The target was a bacterial four helix bundle protein.

Target sequence: MRKHKTLHVWQRGHELALSVLRATDGSVPPRCWAVFDQLRRAAVSVEANIVEGYALGSRPQFRRHLRIALGSAAETECLIDLAQEAGYLGGEIAGPLRKSVDAALALLHGTLRSPGQSS

Starting minibinder sequence: MSEEDFDVDKVLDKAEELLAQGDPKAAFEYLKQHRKQLLKALFKDLFSPQALRILRTLGTVFGAYLQEEEEEEEEQ

Structure prediction before any mutation:
Amino acid sequence: MRKHKTLHVWQRGHELALSVLRATDGSVPPRCWAVFDQLRRAAVSVEANIVEGYALGSRPQFRRHLRIALGSAAETECLIDLAQEAGYLGGEIAGPLRKSVDAALALLHGTLRSPGQSS
Amino acid sequence: MSEEDFDVDKVLDKAEELLAQGDPKAAFEYLKQHRKQLLKALFKDLFSPQALRILRTLGTVFGAYLQEEEEEEEEQ
Repeated sequence: MRKHKTLHVWQRGHELALSVLRATDGSVPPRCWAVFDQLRRAAVSVEANIVEGYALGSRPQFRRHLRIALGSAAETECLIDLAQEAGYLGGEIAGPLRKSVDAALALLHGTLRSPGQSS
Repeated sequence: MSEEDFDVDKVLDKAEELLAQGDPKAAFEYLKQHRKQLLKALFKDLFSPQALRILRTLGTVFGAYLQEEEEEEEEQ
């Protein structure tokens, strides 16, 4: 079992989820609610799928959930970009979030790239 | 609410207790027993203090569990 890779991918997912929650915390203008809600949901789903996949106890189930987590991370990246373009997040906030989601994407891609039956 | 007697705070309290006793495996297994209800509570309101507590407790327990598992494998 590759527990050190699991720890790393989980750490990035956990950091991403907390970073997004912190970046969208506080008084949220009504025009931002739909985008921030989607952003929070996408980011938390990254970590939730990593943990859920691990808890199911088989490598095929873990890899399936990692693919879902990868999709959620890509959605998070798109929503960060959308929020910045719409003026809902400043570059000071969006920049670190983008770095965090890029790190999560890289580790998820790397973990899923491992040899085996990847479909 | 379909699970009126499910108490998120009690579940998290117990997991934290097990972690404080130095048993992250038991803490993780306990959270795993309740994972569907914990996830439901988490996604009910992602901005709530309860959602943040779920994430923090899960992170502390799962991180400690994975680190303990990695150390055991290295000794094999």

All structures and binding effects were predicted from computer models of the interface, not measured.

## Mutant 1: K32Q and L46R

The binder mutations K32Q and L46R were together predicted to impair binding, so the starting design remained the reference, the best design so far. Originally, K32 in binder helix 2 lay against target A55, while L46 in the following loop rested on target R40, R41 and V44. The mutant could not be placed reliably, and neither mutation could be blamed alone.

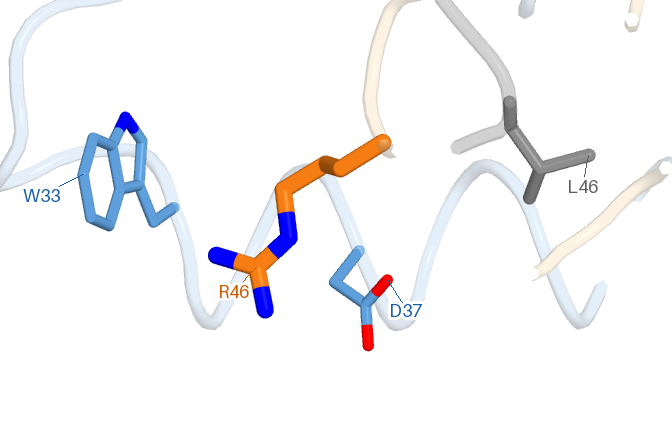
L46R near target W33 and D37, with the old binder laid onto the new pose (old side chain gray, new side chain orange, target residues blue). Dashes in these pictures mark polar contacts in a single prediction; only those that persist from model to model count as bonds in the text.

## Mutant 2: F28G, L46Q and G59M

Predicted binding was greatly reduced by F28G, L46Q and G59M. Glycine removed the helix 2 ring that had met target Y54, glutamine made the loop leucine polar, and methionine added bulk where helix 3 had only grazed target W10, H14 and E47. Any of these could have contributed, but no dependable pose emerged.

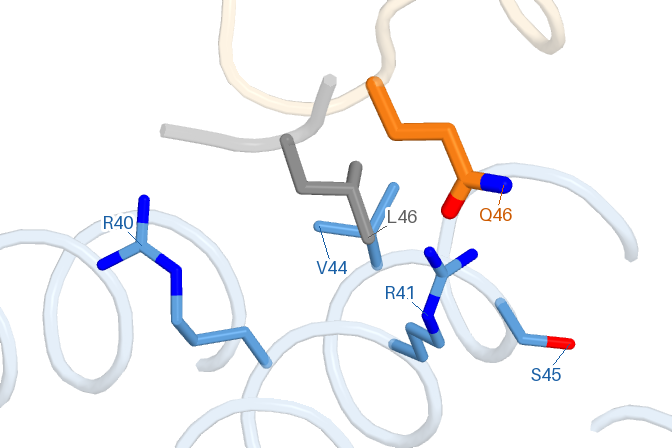
L46Q with target R40, R41, V44 and S45.

## Mutant 3: G59P

G59P was predicted to diminish binding. The glycine had sat within helix 3, just in reach of target W10, H14 and E47. Proline lacks the backbone amide hydrogen needed inside a helix and may have distorted this one, although the mutant's placement was too uncertain to tell.

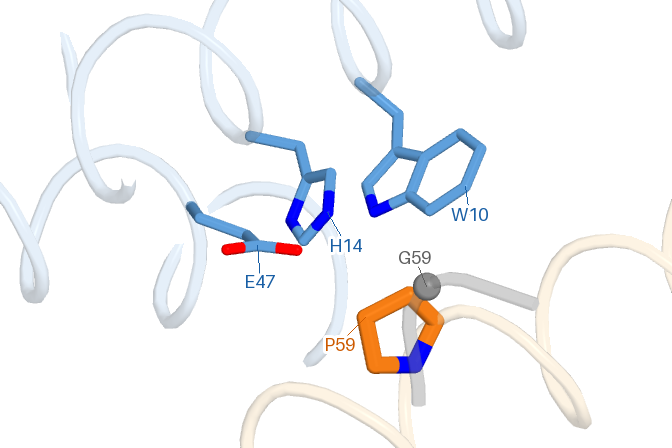
G59P beside target W10, H14 and E47.

## Mutant 4: F47R

F47R was predicted to improve binding and was carried forward. The loop phenylalanine had leaned on target R40. Arginine kept that contact and added a hydrogen bond to the backbone of target G26. Its long, hydrogen-donating side chain apparently offered enough to offset placing a positive charge near R40.

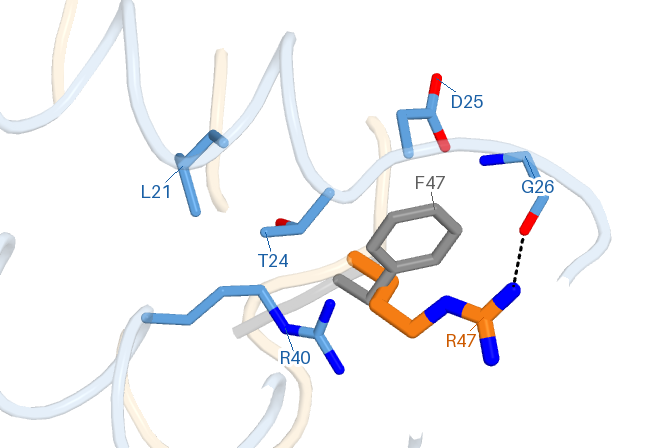
F47R with target L21, T24, D25, G26 and R40.

## Mutant 5: F28V

The F28V mutant was predicted to bind worse than the new reference. Whereas phenylalanine had reached target Y54, valine made no consistent contact. Binder L58 also left target V51, and binder E73 lost its salt bridge to target K3, suggesting that the large ring helped to seat helix 3 as well.

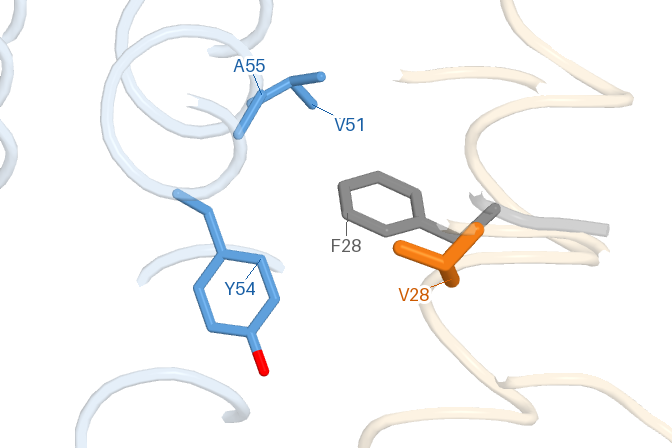
F28V near target V51, Y54 and A55.

## Mutant 6: L46Y

L46Y was predicted to be severely damaging. Leucine had fitted against target R40, R41 and V44, but with tyrosine the binder had no well-defined position. This single mutation suggested that the site suited a compact aliphatic side chain better than a larger ring with a polar tip.

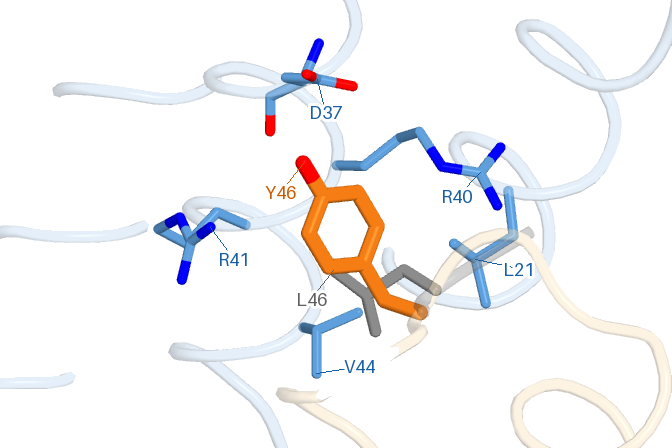
L46Y among target L21, D37, R40, R41 and V44.

## Mutant 7: L55K and E73A

Combining L55K with E73A sharply reduced predicted binding. In helix 3 of the reference, L55 had contacted target L18 and V44, and E73 had formed a salt bridge with target K3. A charge on that hydrophobic patch was a plausible cause, but the pose was unreliable and the mutations were not separated.

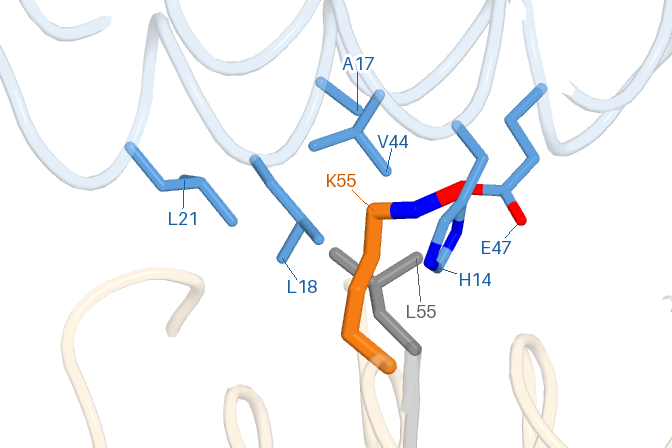
L55K with target H14, A17, L18, L21, V44 and E47.

## Mutant 8: F62D

F62D was predicted to impair binding strongly. The phenylalanine, midway along helix 3, had nestled against target W10, V51 and Y54, and no trustworthy complex was obtained without it. Short, charged aspartate probably could neither cover this largely nonpolar surface nor shed its water cheaply there.

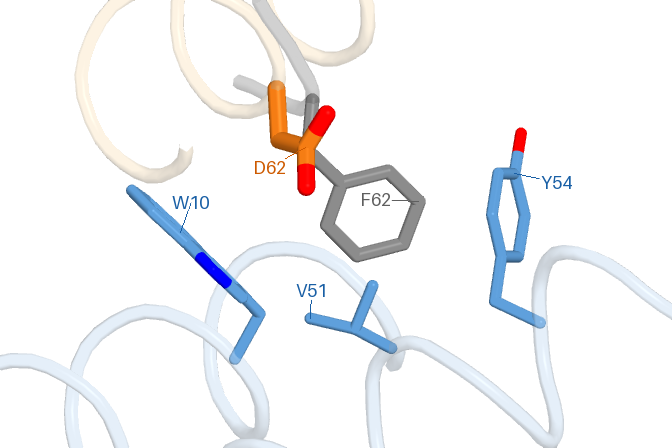
F62D facing target W10, V51 and Y54.

## Mutant 9: E69Q and E70Q

E69Q and E70Q were jointly predicted to boost binding, and both entered the reference. Late in helix 3, Q69 gave up the packing and salt bridge that glutamate had made with target K3, while Q70 still touched target H4 but no longer hydrogen-bonded to it. The salt bridge from binder E73 to K3 also disappeared. These losses did not explain the gain, which may have come from easing repulsion within the binder's very acidic tail.

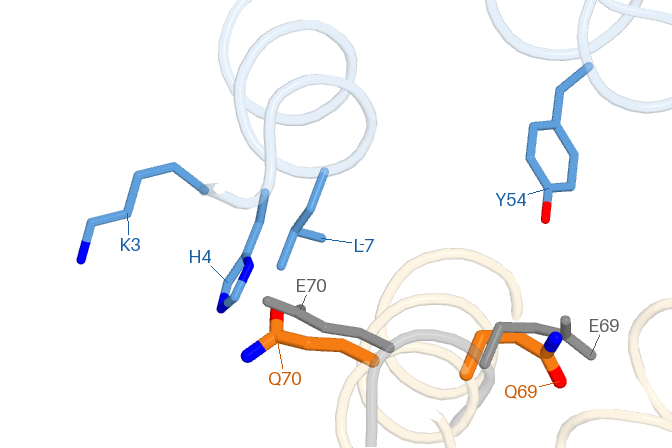
E69Q and E70Q with target K3, H4, L7 and Y54.

## Mutant 10: L52A, F62L and Y65V

With L52A, F62L and Y65V, all in helix 3, the design was predicted to bind far worse. A52 lost a marginal contact with target L18, L62 retained target W10 and Y54 but not V51, and V65 only brushed Y54, on which tyrosine had rested. Binder L58 also lost V51. New contacts from binder R35 to target E52 and from binder Q69 to Y54 apparently could not compensate for the thinner hydrophobic packing.

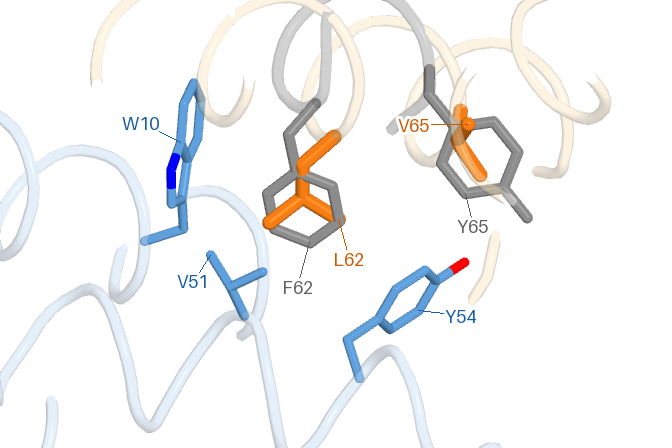
F62L and Y65V beside target W10, V51 and Y54.

## Mutant 11: R35E, F43Y and L52R

R35E, F43Y and L52R were predicted to be highly damaging as a set. In helix 2, R35 had formed a salt bridge with target E52, and F43 had covered target V44 and A48. Binder L52 had skimmed target L18. The charge reversal probably repelled E52, and the other mutations brought polar groups toward nonpolar surfaces, but there was no credible pose to confirm either idea.

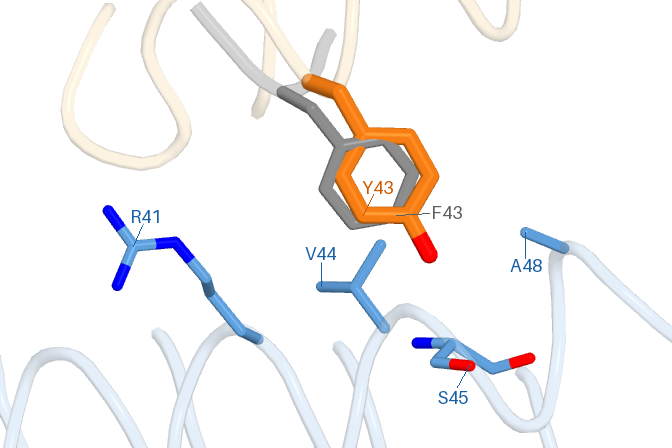
F43Y with target R41, V44, S45 and A48.

## Mutant 12: L66I

Predicted binding was reduced by L66I. Leucine in helix 3 had contacted target T6, L7 and Y54, whereas isoleucine no longer reached T6. Because the side chains are equal in size and similarly hydrophobic, the result pointed to shape, with branching next to the backbone fitting less well.

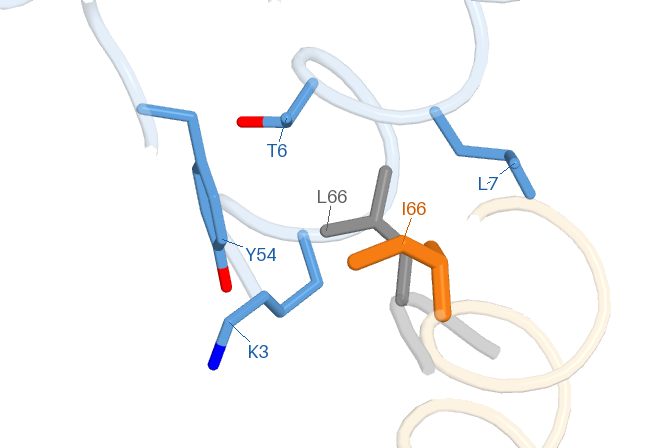
L66I near target K3, T6, L7 and Y54.

## Mutant 13: K32V and F62V

K32V with F62V was predicted to diminish binding. The binder shifted, so that V32 met target W10 and Y54 in addition to A55, while V62 kept target W10 but exchanged V51 and Y54 for Q11. Binder F28 and R35 gained contacts, but binder L55, L58 and Y65 lost their hold on target L18, V51 and Y54, respectively. Extra packing by helix 2 seemingly did not repay what helix 3 surrendered.

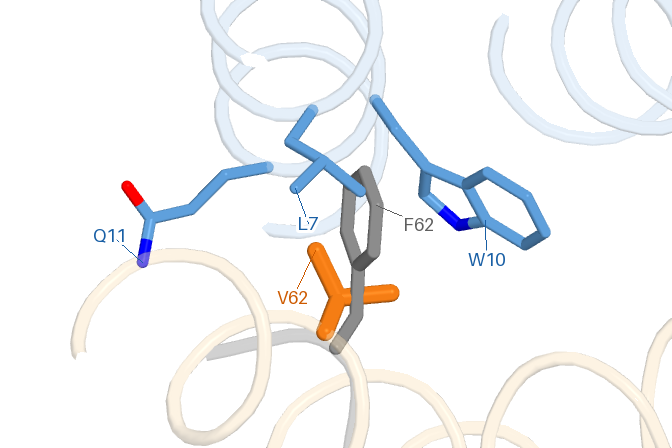
F62V with target L7, W10 and Q11, the old binder laid onto the new pose.

## Mutant 14: P49K, Q70I and E71A

The combination of P49K, Q70I and E71A was predicted to be advantageous and became the reference. Where Q70 had touched only target H4, isoleucine also reached K3 and L7, extending the nonpolar face of helix 3. Binder positions 49 and 71 had no lasting target contact before or after. I70 was thus the most visible explanation, although the others could have acted on the helix itself.

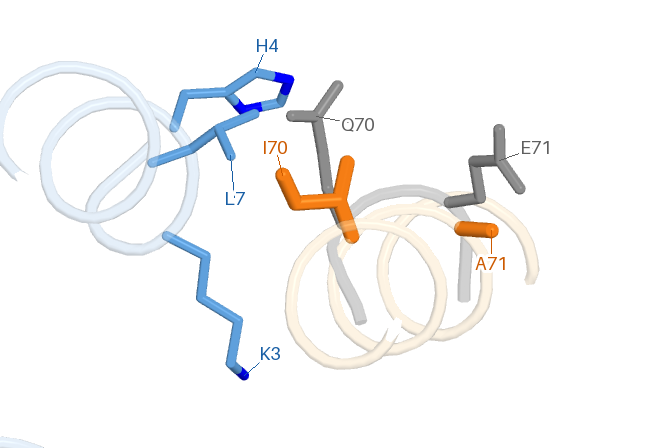
Q70I and E71A beside target K3, H4 and L7.

## Mutant 15: F62L

On its own, F62L was predicted to impair binding severely. Leucine held target W10 but lost V51 and Y54. Binder F28, L58 and Y65 also parted from target A55, V51 and Y54, respectively, although binder L39 gained target A48. Hydrophobicity alone therefore seemed insufficient at position 62, where the broad ring appeared to organize the surrounding packing.

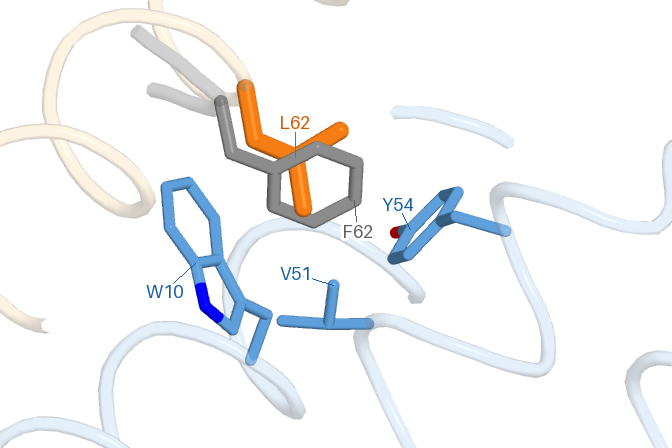
F62L facing target W10, V51 and Y54.

## Mutant 16: L46W and I70L

The mutant bearing L46W and I70L was predicted to bind much worse. L46 had lain on target R40, R41 and V44, and I70 on target K3, H4 and L7, but the new contacts could not be assigned reliably. Crowding by tryptophan would agree with the L46Y result, though a contribution from I70L could not be excluded.

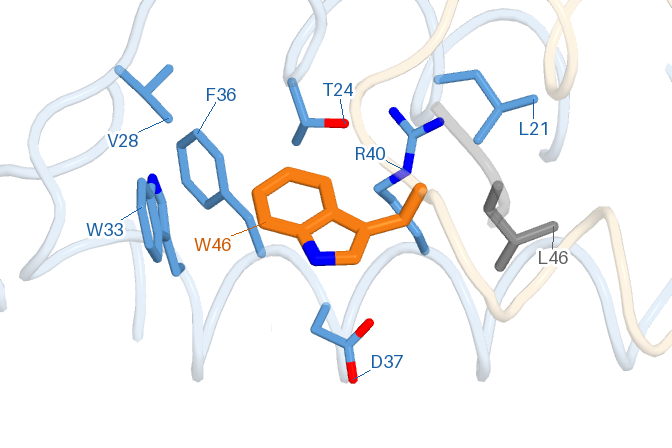
L46W among target L21, T24, V28, W33, F36, D37 and R40.

## Mutant 17: L39K

Predicted binding was improved by L39K, which was kept. Leucine in helix 2 had made only glancing contact with target A48 and E52, whereas lysine formed a salt bridge with E52. An underused position thus joined binder R35 in pairing with this acidic residue, which probably accounted for the gain.

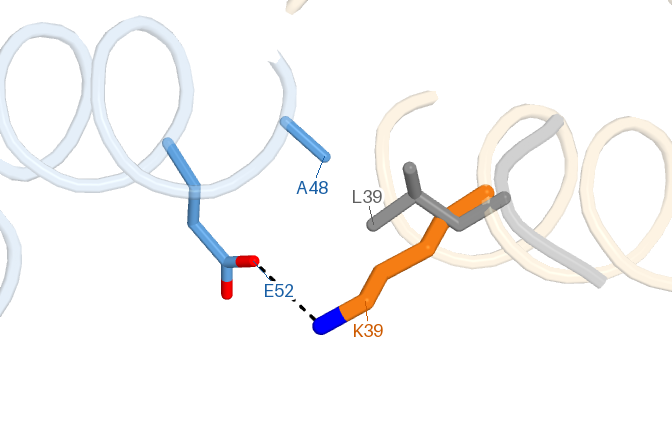
L39K with target A48 and E52.

## Mutant 18: Q69E

Q69E left predicted binding essentially unchanged and was not adopted. In this reference, Q69 already touched target K3, and restoring glutamate added a salt bridge. The bridge seemed to bring little net benefit, perhaps because it was offset by desolvation or by repulsion from neighboring binder glutamates.

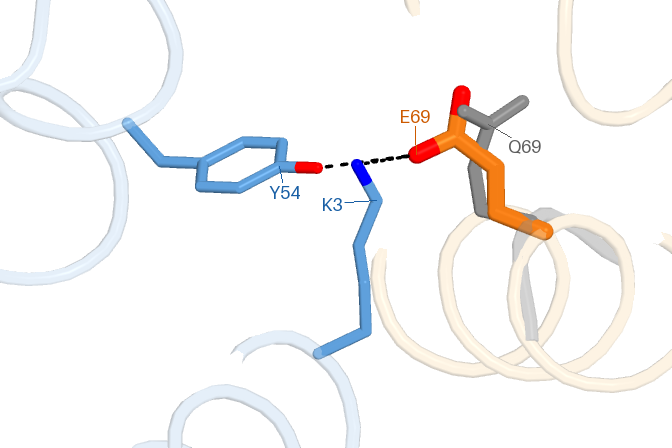
Q69E near target K3 and Y54.

## Mutant 19: F43Y, L52I and Q67I

Together, F43Y, L52I and Q67I were predicted to diminish binding greatly. Y43 kept target V44 but lost R41 and A48, I52 settled on target L21 instead of grazing L18, and binder position 67 stayed at the fringe of target L7. A poorly accommodated tyrosine hydroxyl would also fit mutant 11, but F43Y was never examined alone.

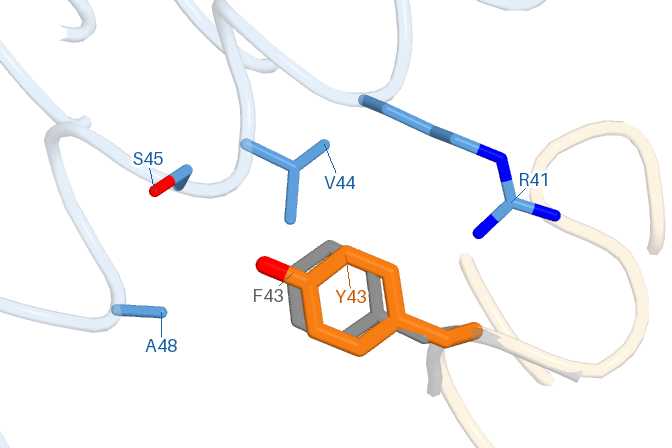
F43Y beside target R41, V44, S45 and A48.

## The final design

Mutant 17 was the best design overall. It carried L39K, F47R, P49K, E69Q, E70I (by way of glutamine) and E71A, had a confidently modelled interface, and was predicted to bind far better than the starting design.

Final sequence: MSEEDFDVDKVLDKAEELLAQGDPKAAFEYLKQHRKQLKKALFKDLRSKQALRILRTLGTVFGAYLQEQIAEEEEQ

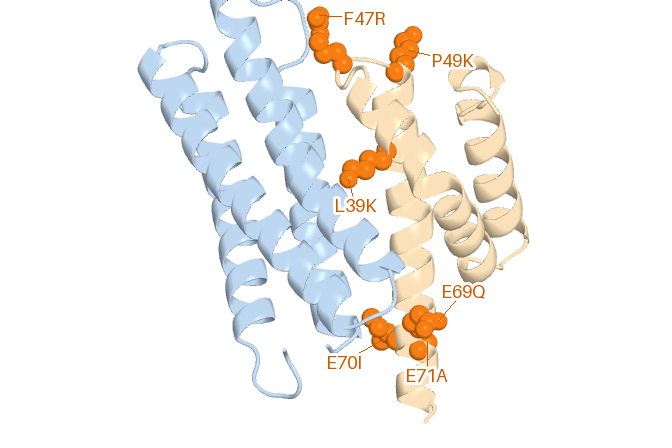
The final complex, with the target in pale blue, the binder in pale orange and side chains that differ from the start as orange spheres.

## What the target favored

The predictions favored a closely fitted hydrophobic face centered on binder F62, whose ring covered target W10, V51 and Y54. Around it, they preferred phenylalanine to valine at binder position 28, against target Y54 and A55, and leucine to isoleucine at 66, against target T6, L7 and Y54. Binder L58 and Y65 completed this patch. A second cluster, binder L42, F43, L46 and L55, gathered on target V44. Here the evidence for leucine was clearest at 46, since 43 and 55 were changed only in combinations and 42 was never changed.

At the edges, the models favored positive side chains at binder positions 35 and 39, opposite target E52. They also favored arginine at 47, although its hydrogen bond to target G26 was not evident in the final complex, and probably isoleucine at 70, against target K3, H4 and L7. Binder position 69 accepted either glutamine or glutamate.

The predictions argued against shrinking binder F28 or F62, putting bulky rings or polar residues at 46, introducing proline at 59, and bringing charge into either hydrophobic patch. Every predicted gain came from the periphery, with the hydrophobic center left intact.